A minibinder against a putative pre-16S rRNA nuclease

A methionine on one helix of the putative pre-16S rRNA nuclease from Xanthomonas campestris pv. campestris offered a greasy patch in a site rich in charged side chains. An 85-residue minibinder was mutated against this surface. All structures and effects on binding described here came from prediction, and none from experiment.

Target sequence: MPEAGAIRPDATVLGFDVGSRRIGVAVGTALGAGARAVAVINVHANGPDWVALDRVHKEWRPAGLVVGDPLTLDDKDQPARKRAHAFARELRERYALPVVLIDERSSSVEAAQRFARERADGRKRRRDADTLDAMAAAVIVERWLSAPEQATLLP

Starting binder: QNYFRPPFKSKEQRRAYIEAMSTFLDFLRNGHKDPSELPFPPDYPPERRRIVEEAAREYLENPDLSPVEAFFRMRERFREYLRSQ

Here is the predicted structure of the unmutated complex.
């Protein structure tokens, strides 16, 4: 009796806000307290820090994965969408879990440009930026919890 | 301040909350300097718009207010607004 890769409504999920240099990570479940920001994963020249993400996966044992899909009506955000989709495919291959994409209209601006001027300024500003990225992942999980039928299953 | 969320009265209220949070979080993450840069959806209700714009102005006018603190203040204000509906 196969479920065609759908995520159960009561599943624990990890959600992801995919950026060019950092990926925000949140956890959530429909039966619990909702979504909670849990990590930020660095993206290096050779790709995401999979060792760090494996630790998050092992800790939370999700049954499904939710990736924000940065939609736009023009081509200006196309690189961000390509990054999110590529990451979603890597997640499916690595963890063999259902992966869904859910629409996200926010965050079309490269986070690296915003924080380039601030990287010499201290640890507090970097910690706030990391927190905001993980909060964005929490919002993505909340979108899925509120309307899971609007998510697109990654084949 | 945690992400625990009491139940909303309706799916519409939950959607309104998520859209307000998403709009303000995008504003904070992009380092915008003017509330006019808030990325509201088309035809965003004026009362909801005012709440988010006031939070943005508060953040911009208070250099000691961190983005994380600003987010949680706006969240509580918006929850209170929804509760009054």
């Amino acid at each position: 009796m196969p479920e065609a890769g759908a995520i159960r409504p009561d599943a624990t999920v990890l959600g992801f806000d995919v950026g060019s240099r950092r990926i925000g990570v949140a956890v959530g479940t429909a039966l619990g307290a909702g979504a909670r920001a849990v990590a930020v994963i660095n993206v290096h020249a050779n790709g995401p820090d999979w060792v760090a993400l494996d630790r998050v996966h092992k800790e939370w044992r999700p049954a499904g994965l939710v990736v924000g899909d940065p939609l736009t009506l023009d081509d200006k955000d196309q690189p961000a969408r390509k990054r999110a989709h590529a990451f979603a495919r890597e997640l499916r291959e690595r963890y063999a879990l259902p992966v869904v994409l859910i629409d996200e209209r926010s965050s079309s601006v490269e986070a690296a440009q915003r924080f380039a001027r601030e990287r010499a300024d201290g640890r507090k500003r970097r910690r706030d930026a990391d927190t905001l990225d993980a909060m964005a992942a929490a919002v993505i999980v909340e979108r899925w919890l509120s309307a899971p039928e609007q998510a697109t299953l990654l084949p | 301040q945690n992400y625990f969320r009491p139940p909303f009265k309706s799916k519409e209220q939950r959607r309104a909350y998520i859209e307000a949070m998403s709009t303000f979080l995008d504003f904070l993450r992009n380092g915008h300097k003017d509330p006019s840069e808030l990325p509201f959806p088309p035809d965003y209700p004026p009362e909801r718009r005012r709440i988010v714009e006031e939070a943005a102005r508060e953040y911009l006018e208070n250099p000691d207010l961190s983005p994380v603190e600003a987010f949680f203040r706006m969240r509580e204000r918006f929850r209170e607004y929804l509760r009054s509906q």

In the starting model, binder Leu25, Phe71 and Phe72 gathered around that methionine, Met135, while binder Arg29 formed salt bridges with target Asp17 and Asp133. Each step began from the best design so far, the template.

Step 1. The Arg29Met and Gly31Asp mutations severely compromised predicted affinity. The binder could no longer be placed reliably. Methionine on helix 1 could not replace arginine's salt bridges to the target aspartates, and the adjoining loop had traded a flexible glycine for an acid. Either could have been responsible.

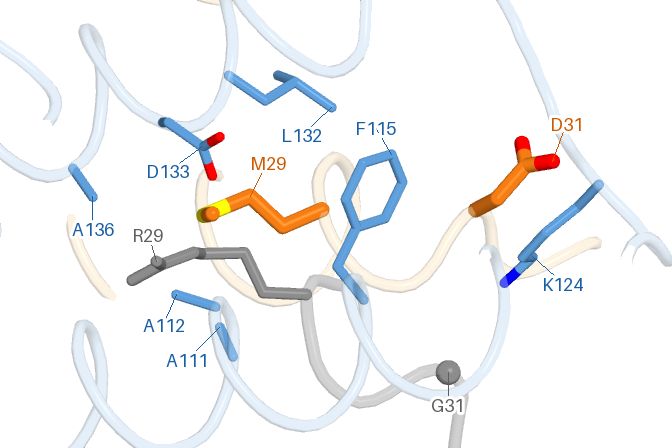
Arg29Met and Gly31Asp near target Leu132, Asp133 and Ala136, with old side chains gray, new ones orange and target residues blue. These views use one predicted model apiece and draw its polar contacts as dashes; the text counts only contacts that most of the models share.

Step 2. One change was made, Met21Trp, and predicted binding stayed about the same. On helix 1, the methionine had grazed target Val139, whereas the indole lay against Val139 and Glu142. The binder shifted and exchanged contacts elsewhere, perhaps offsetting the extra packing. The template was retained.

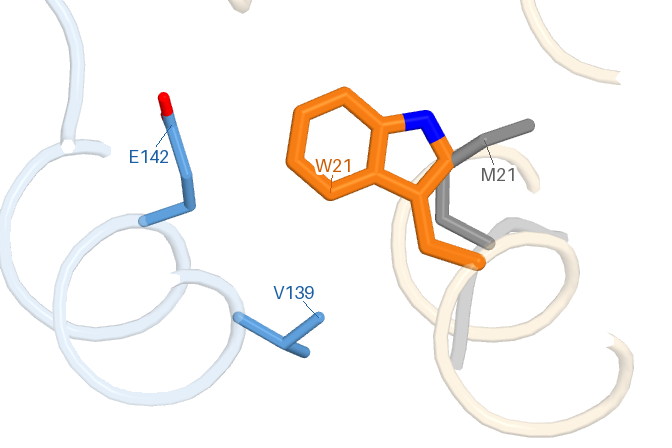
Met21Trp beside target Val139 and Glu142.

Step 3. With Arg5His and Val68His, the binder was predicted to grip about as well as before, and neither was kept. His5 remained marginal in the N-terminal loop. His68, on helix 3, preserved valine's packing against target Asp128 and Thr131 and added hydrogen bonds to both, which may only have repaid the cost of shedding water.

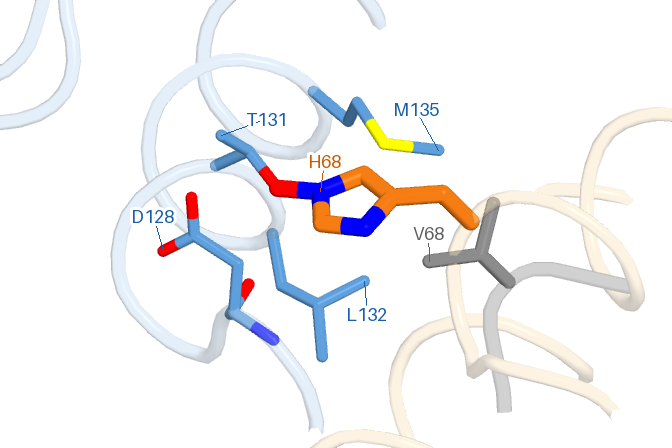
Val68His among target Asp128, Thr131, Leu132 and Met135.

Step 4. Introducing Ile18Val, Pro39Val and Arg77Gly increased predicted affinity, and this design became the template. Val18, on helix 1, rested against target Glu142 and Arg143 as isoleucine had. Loop position 39 and helix 3 position 77 made no stable target contact before or after, so the contacts left the gain unexplained.

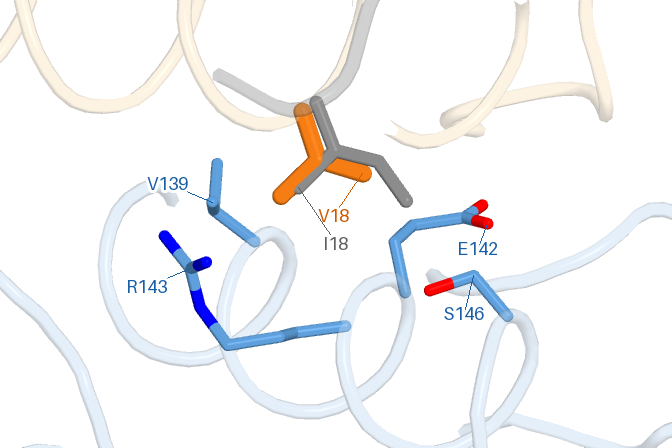
Ile18Val near target Val139, Glu142, Arg143 and Ser146.

Step 5. For the Leu25Ile variant, computed affinity declined. From helix 1, leucine had reached target Leu132, Met135 and Ala136. Isoleucine missed Leu132, and in the shifted complex binder Phe72 came off target Met135. Branching closer to the backbone probably fitted this hydrophobic patch less well, and leucine stayed.

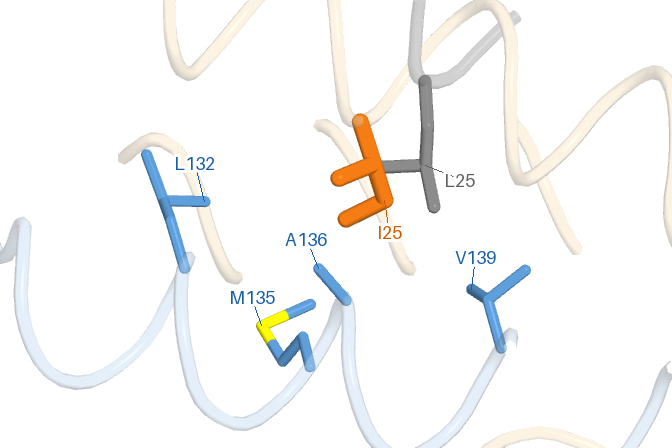
Leu25Ile facing target Leu132, Met135 and Ala136.

Step 6. Predicted affinity for Arg14Leu was slightly compromised, and the mutation was dropped. The helix 1 arginine had lain against target Leu145 and Ser146, but leucine reached only Ser146 as the binder moved. A long, positive side chain may better suit this spot near target Glu142.

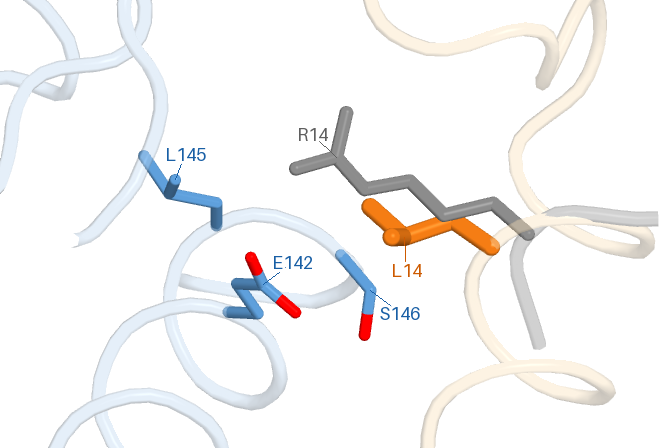
Arg14Leu beside target Glu142, Leu145 and Ser146.

Step 7. The Asn30Gln mutation spared predicted affinity and was not adopted. This helix 1 position gave up a backbone hydrogen bond with target Arg117 for packing against target Val109 and Ala112, apparently an even trade in a shifted pose.

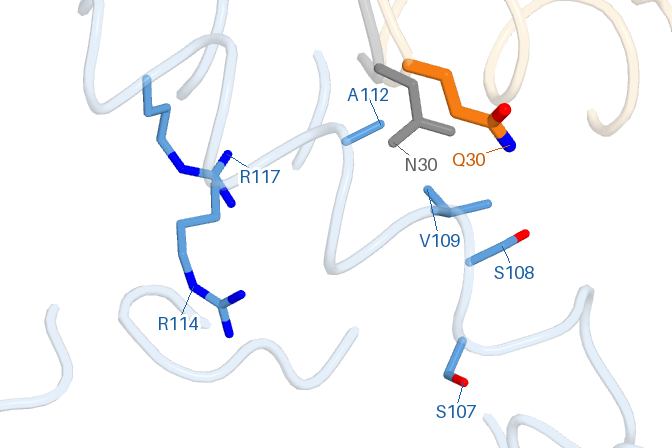
Asn30Gln near target Val109, Ala112 and Arg117.

Step 8. Two changes were made, Phe4Asn and Asp26Ala, and predicted binding declined slightly, leaving the template in place. Loop residue Phe4 had touched target Ala138 and Glu142 and paired its backbone with target Ala35; asparagine held none of these. On helix 1, Ala26 brushed target Ser106 and Ser108, where aspartate had had no regular partner. This step alone could not apportion the loss.

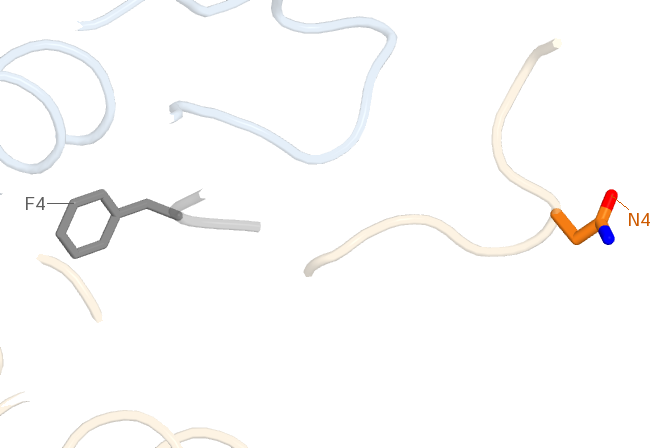
Phe4Asn, with the old binder overlaid on the new pose and no target residue near enough to draw.

Step 9. With Gly31Glu, the binder was predicted to grip far worse, and glycine stayed. It had only skimmed target Arg117, yet the variant had no dependable placement on the target. The loop may need a backbone conformation, or a tight clearance, that glycine allows. This suggested that Gly31Asp could have sufficed for the loss in step 1.

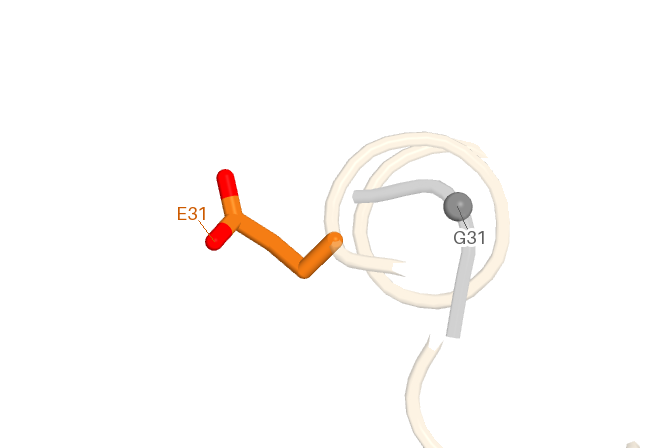
Gly31Glu, with the old binder superposed on the new pose and no target residue within drawing range.

Step 10. Introducing Lys11Arg and Thr23Ile into helix 1 decreased predicted affinity, and the pair was set aside. Arg11 turned lysine's glancing contacts into a salt bridge with target Glu149 and a hydrogen bond to the target Ser146 backbone. Position 23, previously free, just reached target Arg105. However, binder Val18 and Glu19 both lost target Arg143 as the pose moved, which may have outweighed the new bonds.

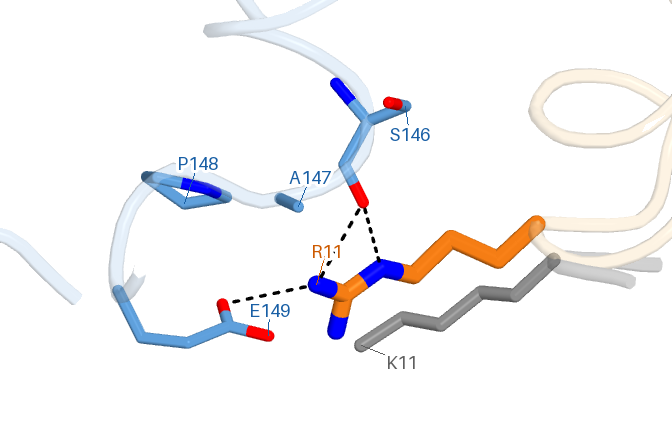
Lys11Arg near target Ser146 and Glu149, with the old binder overlaid on the new pose.

Step 11. For the Tyr3Trp variant, modelled affinity held steady, as did the template. Tyrosine had rested on target Ala33 and Arg36, while tryptophan lay on target Ala37 and Met135. The N-terminal loop seemed to accommodate either ring without preference.

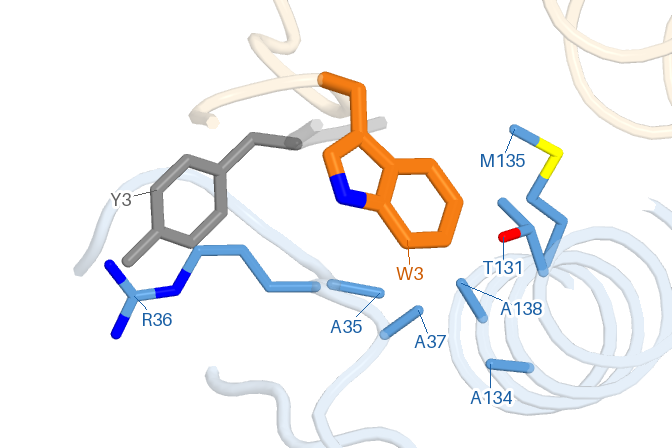
Tyr3Trp near target Arg36, Ala37 and Met135.

Step 12. Predicted affinity for Phe4Asn alone was improved, making it the template. The binder shifted, and asparagine again gave up phenylalanine's packing and backbone hydrogen bond, so the contacts did not account for the gain. Since step 8 had used the same template, the comparison pointed to Asp26Ala as the liability there.

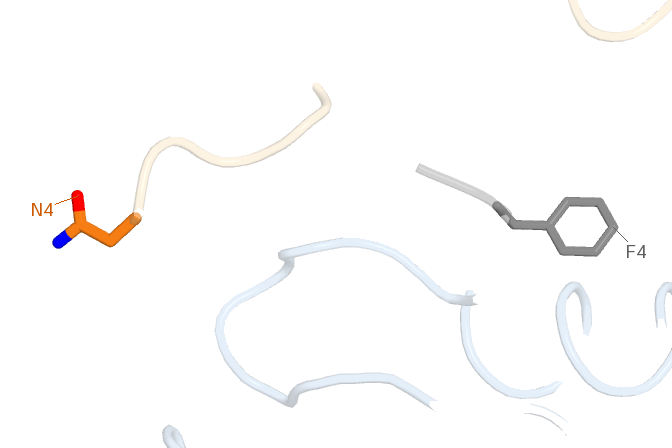
Phe4Asn, with the old binder superposed on the new pose and no target residue close enough to show.

Step 13. The Tyr3Leu and Lys11Arg mutations boosted predicted affinity and were carried forward. Tyr3 had by now disengaged, and leucine only grazed target Ala33 and Arg36. Arg11 again bonded to target Glu149 and the Ser146 backbone, making it the more plausible contributor, though it was never tested alone. That cast suspicion on Thr23Ile in step 10, albeit on a different template.

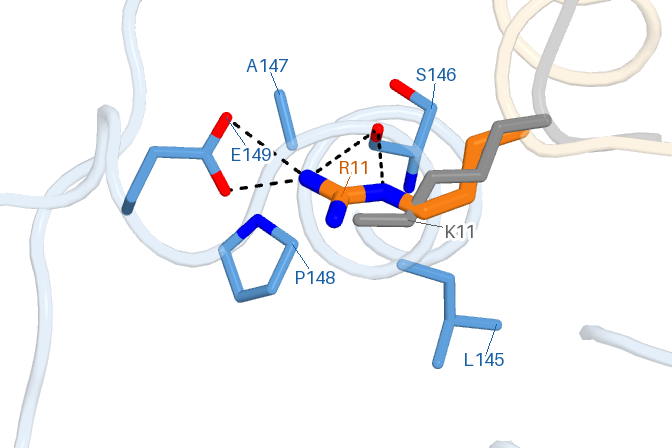
Lys11Arg beside target Ser146, Pro148 and Glu149.

Step 14. Three changes were made, His32Gly, Val39Pro and Arg48Gln, and predicted binding improved, so all entered the template. Loop position 32 and helix 2 position 48 had no lasting target contact, and the restored Pro39 kept valine's backbone hydrogen bond to target Arg105. That arginine also gained a salt bridge from binder Glu19 and packing from binder Pro41, so the benefit may have come indirectly through loop shape.

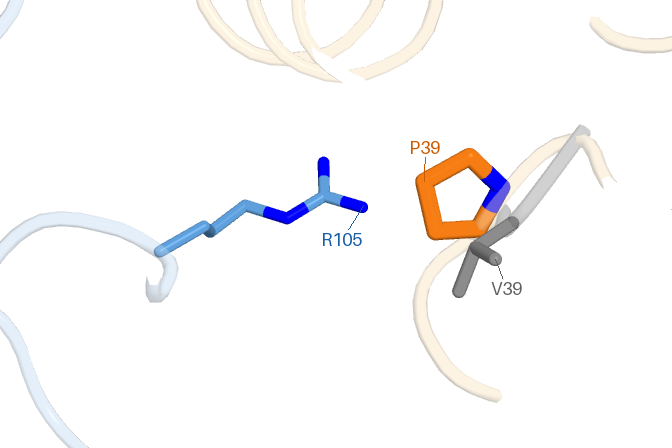
Val39Pro next to target Arg105.

Step 15. With Arg5Asn, Gly31Pro and Asp43Gly, the binder was expected to grip far worse, and all were discarded. These loop positions had made little or no target contact, yet no convincing complex emerged. Losing Gly31 was the likeliest cause given step 9, although the other mutations could have contributed.

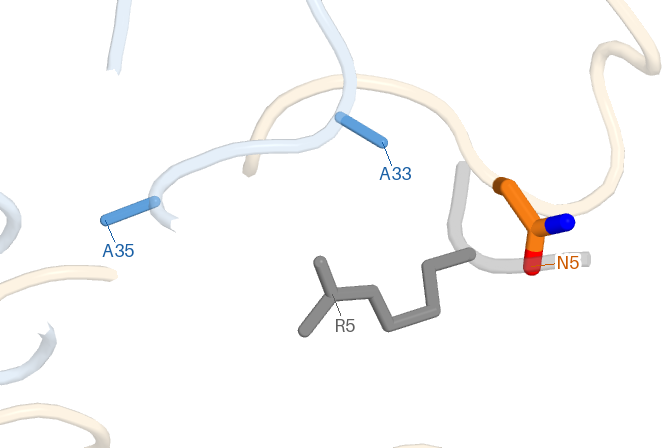
Arg5Asn near target Ala33 and Ala35.

Step 16. Introducing Arg5Asn, Asp26Ala and Arg75Ile decreased predicted affinity, and the template stood. Where arginine had brushed target Ala33, Asn5 made hydrogen bonds to that residue's backbone and to target Glu142, but binder Arg14 and Tyr17 lost their hold on that glutamate. Position 26 swapped faint contacts, and position 75 on helix 3 stayed clear of the target. Competition for Glu142, or Asp26Ala again, could have explained the decline.

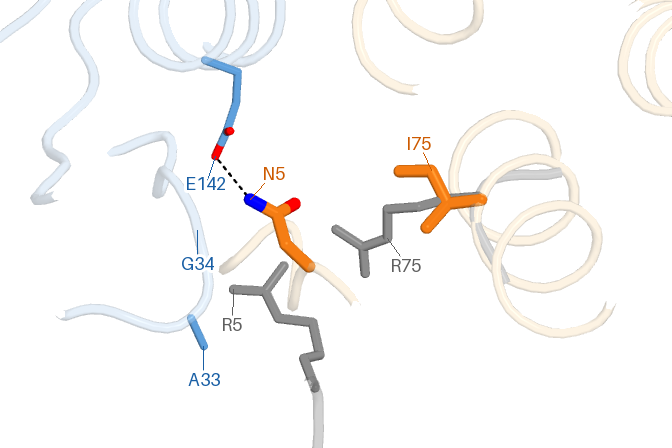
Arg5Asn and Arg75Ile with target Ala33, Gly34 and Glu142, the old binder overlaid on the new pose.

The best design came from step 14 and was predicted to bind far better than the start, with a confidently modelled interface. It carried Tyr3Leu, Phe4Asn, Lys11Arg, Ile18Val, His32Gly, Arg48Gln and Arg77Gly.

Final binder: QNLNRPPFKSREQRRAYVEAMSTFLDFLRNGGKDPSELPFPPDYPPEQRRIVEEAAREYLENPDLSPVEAFFRMREGFREYLRSQ

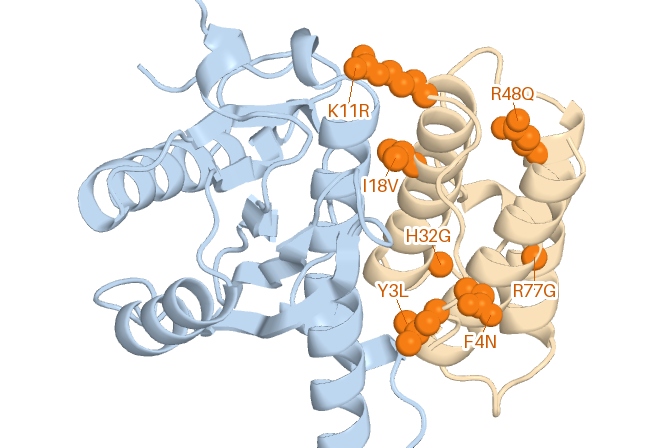
The whole final complex, with the target pale blue, the binder pale orange and side chains that differ from the start as orange spheres.

The predictions favored a hydrophobic center flanked by matched charges. Binder Leu25, Phe71 and Phe72 covered target Met135, with leucine preferred over isoleucine at 25, and binder Val68 sat against target Thr131 and Leu132. Helix 1 supplied long, positive side chains for the target's acids: Arg11 for Glu149, Arg14 for Glu142, and Arg29 for Asp17 and Asp133. Around target Arg105 and Arg143, the binder offered acidic Glu19, the small hydroxyl side chains of Ser22 and Thr23, and packing from Val18 and Pro41. Many of these roles rested on modelled contacts rather than isolated mutations.

The predictions also favored asparagine over phenylalanine at binder position 4, aspartate over alanine at 26, and above all glycine at 31, since every variant lacking it fared far worse. They argued against leucine at 14 and gave no reward for tryptophan at 3 or 21. New contacts that came at the expense of those with target Met135, Glu142 or Arg143 were best avoided.